The starting design is a 91-residue minibinder that lays its first helix against a helix of the target and pairs its first strand with a target strand. The target is a bacterial short subunit dehydrogenase, possibly just one domain of it.

Target sequence: MAKTIFITGATSGFGKLWTEALLQRGYNVVATSRKANAFTALSEKYGDQLLPLQLDITDREAVFAAVNKASEHFGQLDVVINNAGYGVFGAVEEIG

Starting binder: DDDLELVPLIAEIILRQIVREIFKLAKEKDDDENIQLPGFEIILNGNTYDVSYEIIKFDLKKGELDLKEIITDDNGKEYVFYKKFKVKEDQ

Binder Ile13, Ile14, Gln17, Ile18 and Glu21 cover the target surface around Trp18, while binder Glu41 and Ile43 make backbone hydrogen bonds with target Asn82 and Val80. All structures and shifts in binding here come from computation, not experiment. Each mutant is built on and compared with the reference, the best design so far.

What does I13Y+E41D+I42V do? Binder Ile13 touches target Ala21, Leu22 and Arg25, Glu41 meets target Asn82 and Tyr86, and Ile42 grazes the target strand.

Prediction: Binding is reduced, and no reliable bound arrangement emerges. Tyrosine may be too bulky against the target helix, but the three mutations cannot be separated.

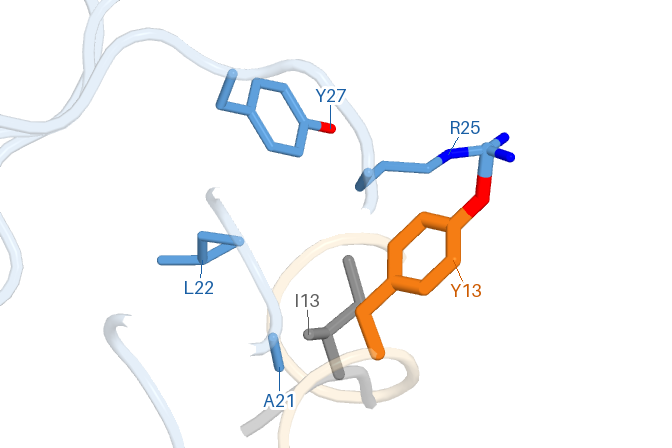
I13Y beside target Ala21, Leu22, Arg25 and Tyr27, with the old side chain gray, the new orange and target residues blue. In every panel, a dashed line is a polar contact in that particular model; the text goes by what most predictions agree on, which may be fewer bonds.

How does Q17K+I18V+L25N fare? Binder Gln17 lies against target Leu17, Trp18 and Ala21, Ile18 touches target Trp18, and Leu25 has no lasting contact.

Prediction: The effect is strongly positive, and this becomes the reference. Lys17 keeps target Ala21 and hydrogen-bonds to target Gln24, while Val18 meets target Phe14, though binder Ile14 loses target Ile81. Lysine's reach and valine's smaller size may together seat the helix better.

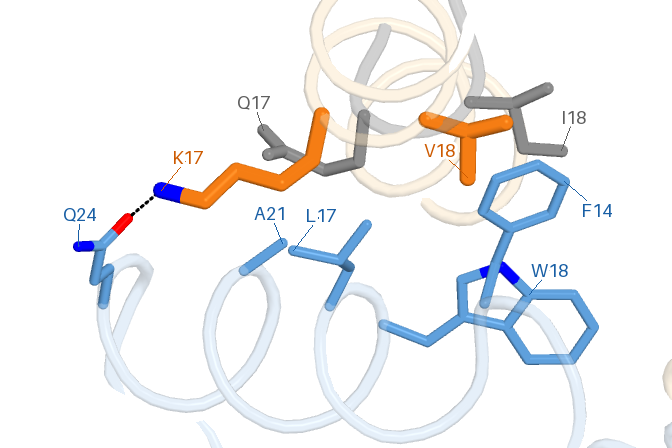
Q17K and I18V with target Phe14, Leu17, Trp18, Ala21 and Gln24.

What about L9E+E41S+I43V? Binder Leu9 brushes target Arg25 and Tyr27. Besides pairing with the target strand, Glu41 and Ile43 touch target Phe89, and Ile43 reaches target Val92.

Prediction: Binding is essentially unchanged, so the reference stays. Ser41 and Val43 lose the Phe89 and Val92 contacts but keep the backbone hydrogen bonds, which may matter more.

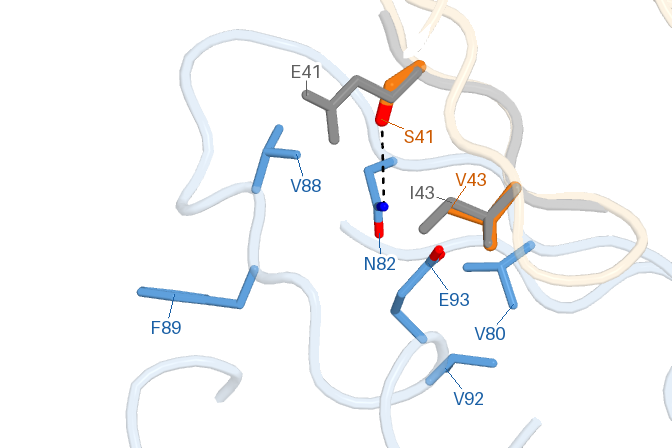
I43V and E41S with target Val80, Asn82, Phe89 and Val92.

What follows from I10F+E41I+L44T? Binder Ile10 rests on target Val79, Glu41 meets target Asn82 and Phe89, and Leu44 skims target Asp78 and Val79.

Prediction: Binding is sharply reduced, with no dependable placement of the binder. Crowding by phenylalanine or loss of a polar partner for target Asn82 could contribute.

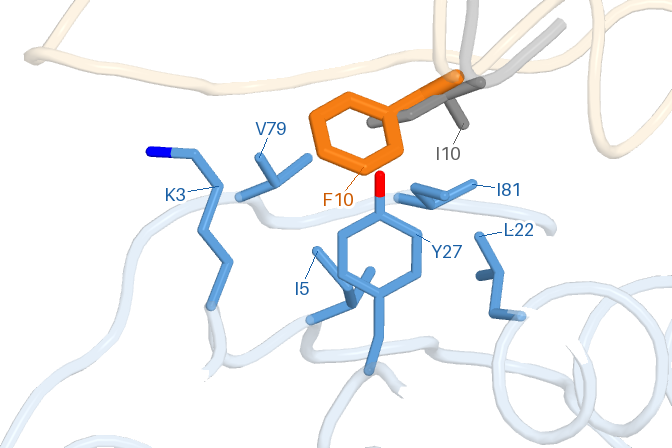
I10F near target Ile5, Leu22, Val79 and Ile81.

What happens with F40S, where the binder's phenylalanine leans on target Trp18?

Prediction: This mutation has a large negative effect, leaving no well-defined complex. Small, polar serine probably cannot replace the ring's broad hydrophobic contact with tryptophan.

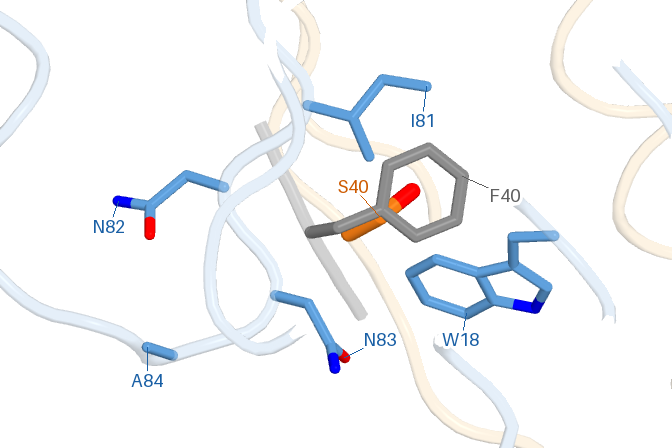
F40S near target Trp18, Ile81 and Asn82.

How does I13F+E41N compare? Binder Ile13 contacts target Ala21, Leu22 and Arg25, and Glu41 contacts target Asn82 and Phe89.

Prediction: Binding is greatly reduced, and the binder's position is uncertain. An aromatic ring may again fit poorly at position 13, though here too position 41 changes with it.

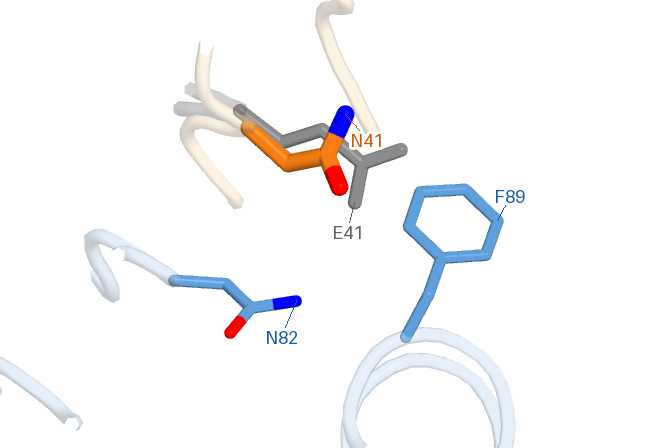
E41N with target Asn82 and Phe89.

What does I42M do, given that binder Ile42 only grazes target Val79, Val80 and Ile81?

Prediction: Binding is improved, and the mutation is kept. Met42 settles against target Val79, as does binder Leu44, and binder Ile10 gains target Ile5. The longer, flexible chain probably reaches hydrophobic surface that isoleucine cannot.

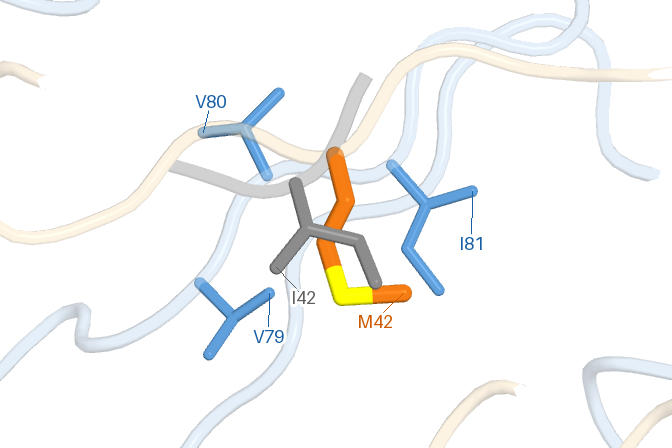
I42M with target Val79, Val80 and Ile81.

And V18M+P38M+L44W? Binder Val18 and Pro38 both touch target Phe14, while Leu44 touches target Val79.

Prediction: The effect is strongly negative. All three positions keep their partners and Met18 adds target Trp18, but binder Lys17 loses its hydrogen bond to target Gln24. The combined bulk may nudge the helix out of place.

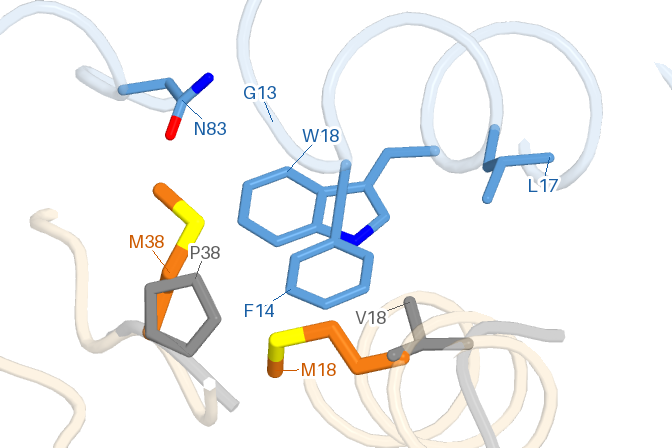
P38M and V18M with target Phe14, Leu17 and Trp18.

What comes of I14M, at a binder helix position resting on target Trp18?

Prediction: The effect is positive, giving a new reference. Met14 contacts target Trp18 and Ile81, with a backbone hydrogen bond to the tryptophan. Binder Lys17 also gains a salt bridge with target Glu20. An unbranched chain seems to fit better between the target's helix and strand.

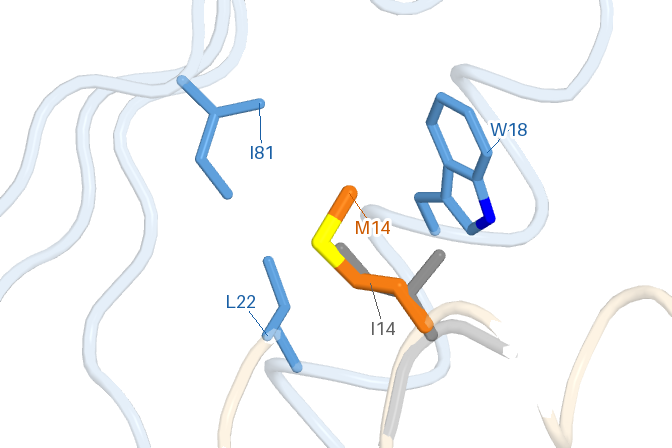
I14M with target Trp18, Leu22 and Ile81.

What about M14F+I71V? Binder Met14 spans target Trp18 and Ile81, while Ile71, in the binder's third strand, makes no regular contact.

Prediction: Binding is much reduced. The new phenylalanine still touches target Trp18 but loses the hydrogen bond and target Ile81, and binder Lys17 loses its salt bridge. A rigid ring may fit less well, though I71V could also matter.

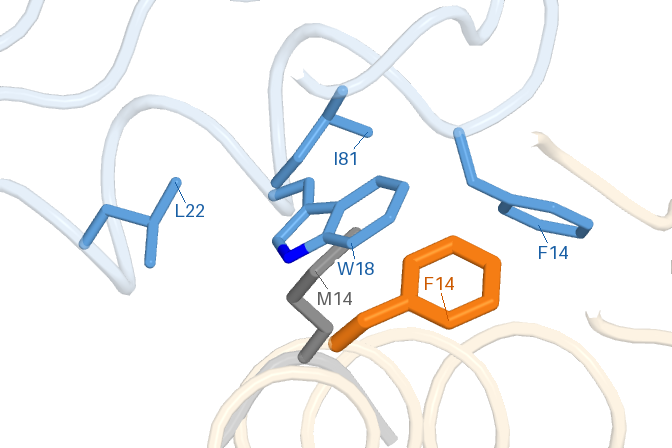
M14F with target Phe14, Trp18, Leu22 and Ile81.

How does L44I compare, where the binder's strand leucine lies on target Val79?

Prediction: Binding is reduced. Ile44 keeps that contact, while binder Val18 loses target Leu17. The local contacts offer no clear explanation.

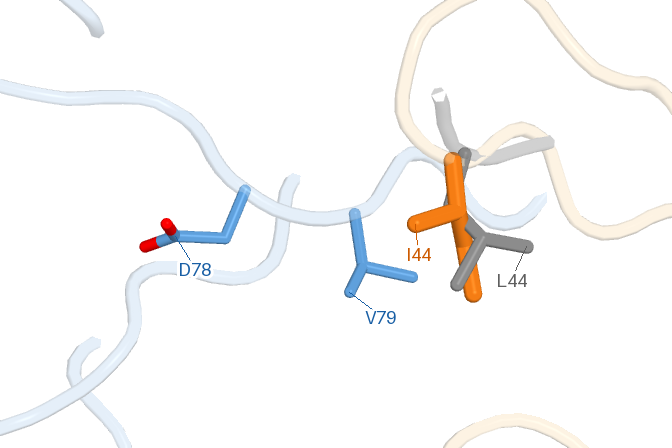
L44I with target Asp78 and Val79.

How does L9I fare, given binder Leu9's light contact with target Arg25 and Tyr27?

Prediction: Its effect is negative. Ile9 brushes only Tyr27 and, despite some new packing elsewhere, binder Lys17 loses its salt bridge. Replacing leucine may subtly alter how the helix sits.

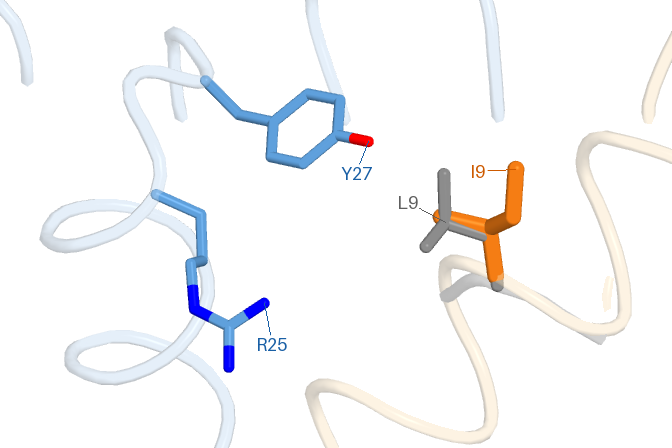
L9I with target Arg25 and Tyr27.

What does K24R+G39V do, when neither binder Lys24, in the helix, nor Gly39, in a loop, consistently touches the target?

Prediction: Binding is improved, and both mutations carry forward. Arg24 has no lasting target contact, and Val39 just skims target Trp18 and Asn83. Binder Pro38 gains target Trp18, while binder Leu37 loses target Phe14. Replacing glycine may stiffen the loop, but the two mutations cannot be separated.

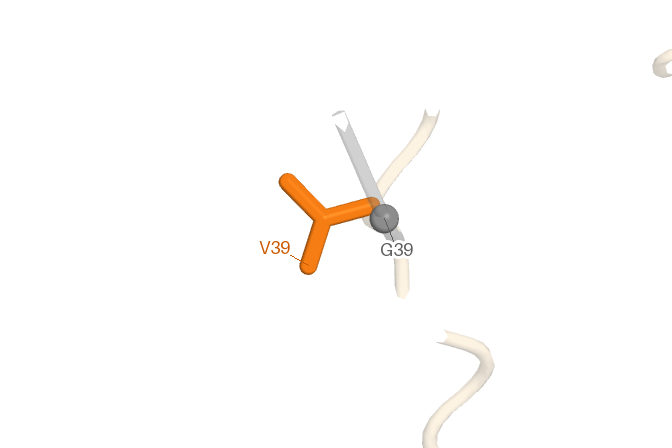
G39V, with no target residue near enough to draw.

What about E41T, where binder Glu41 hydrogen-bonds to target Asn82 both between backbones and through a side chain?

Prediction: The effect is about neutral, and the reference stands. Thr41 keeps only the backbone bond, suggesting that the other is dispensable here.

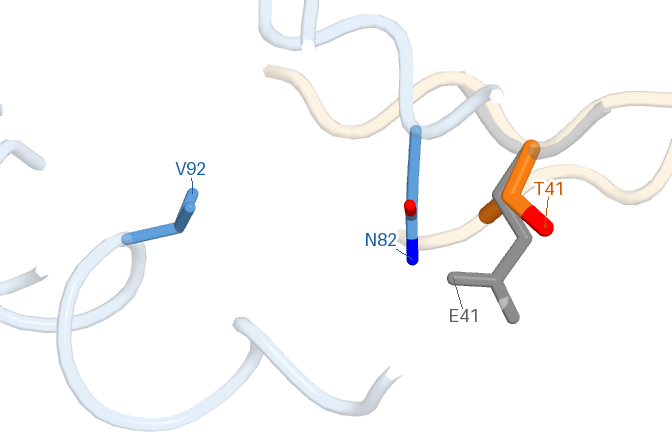
E41T with target Asn82 and Val92.

What does L9E do alone, replacing the binder leucine that grazes target Arg25 and Tyr27?

Prediction: Binding is reduced. Glu9 brushes Tyr27 without pairing with Arg25, and binder Lys17 loses target Leu17 and Glu20. The earlier neutral mutant containing L9E had no Glu20 salt bridge to lose, which might explain the difference.

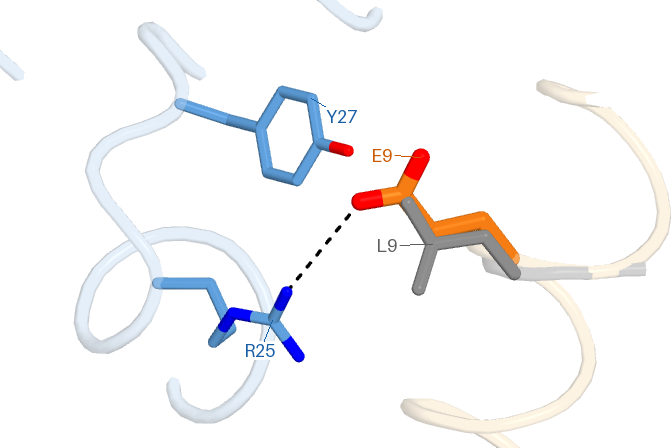
L9E with target Arg25 and Tyr27.

What happens with F40M, where binder Phe40 lies against target Trp18 and Ile81?

Prediction: The effect is strongly negative. Met40 touches the same residues, but the binder shifts, losing the hydrogen bond from its Met14 and the salt bridge from its Lys17. A flat ring, beyond mere hydrophobicity, seems to hold the binder in position.

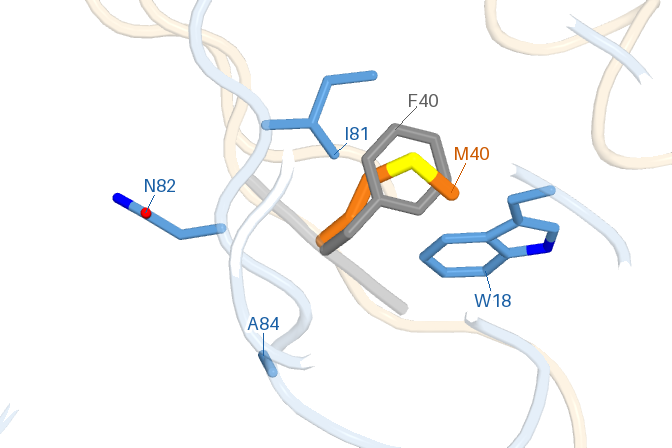
F40M with target Trp18, Ile81, Asn82 and Ala84, the old binder superimposed on the new arrangement.

And L9E+M14F? Binder Leu9 skims target Arg25 and Tyr27, and Met14 touches target Trp18 and Ile81.

Prediction: The pair has a negative effect. Glu9 now forms a salt bridge with target Arg25, and the phenylalanine keeps methionine's contacts and adds target Leu22. However, binder Lys17 loses target Glu20 and binder Val18 loses target Leu17, losses that may outweigh the gains.

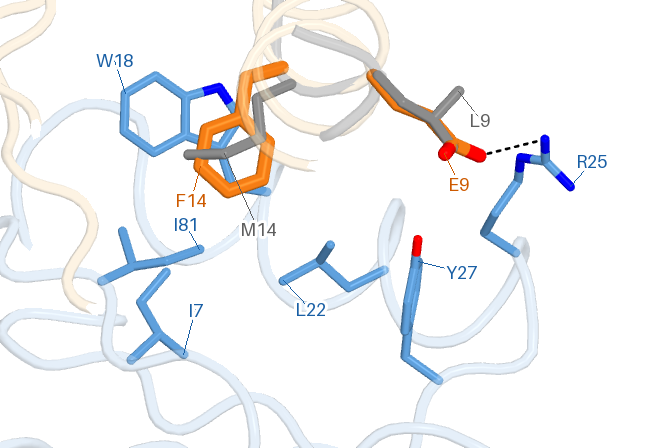
M14F and L9E with target Trp18, Leu22, Arg25, Tyr27 and Ile81.

What follows from L6W+M14V+E41L? Binder Leu6 touches target Lys3, Met14 spans target Trp18 and Ile81, and Glu41 bonds to target Asn82.

Prediction: Binding is greatly reduced, with no trustworthy complex. Valine may be too short to replace methionine, though either other mutation could share the blame.

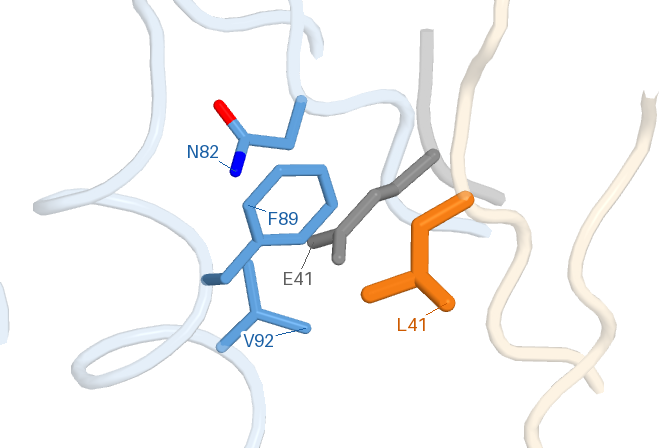
E41L with target Asn82, Phe89 and Val92.

The best design overall carries I14M+Q17K+I18V+K24R+L25N+G39V+I42M. Its predicted binding is greatly improved over the start, and its interface is modelled with confidence.

Final binder: DDDLELVPLIAEIMLRKVVREIFRNAKEKDDDENIQLPVFEMILNGNTYDVSYEIIKFDLKKGELDLKEIITDDNGKEYVFYKKFKVKEDQ

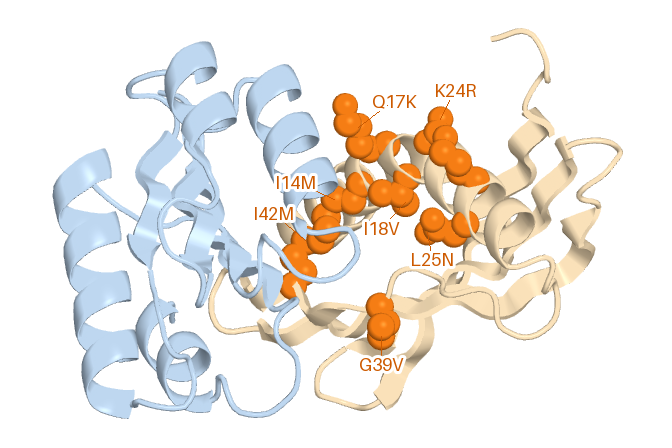
The final complex, with the target pale blue, the binder pale orange and side chains that differ from the start as orange spheres.

What does this target want from a binder? The predictions favor a close hydrophobic fit around target Phe14, Trp18 and Ile81: flexible methionine at binder position 14, compact Val18 and Pro38, and an aromatic ring at 40. Beside that patch they favor binder Lys17 reaching target Glu20 and Gln24, with aliphatic Ile10 and Ile13 further along the helix and leucine retained at 9.

On the binder's strand, they favor backbone pairing of positions 41 and 43 with target Asn82 and Val80, and Met42 and Leu44 against target Val79. Position 41 tolerates serine or threonine. They disfavor replacing binder Phe40 or Met14, and changes that cost Lys17 its polar partners. Aromatics at binder positions 6, 10, 13 and 44 also look unfavorable, though each appears only alongside other mutations.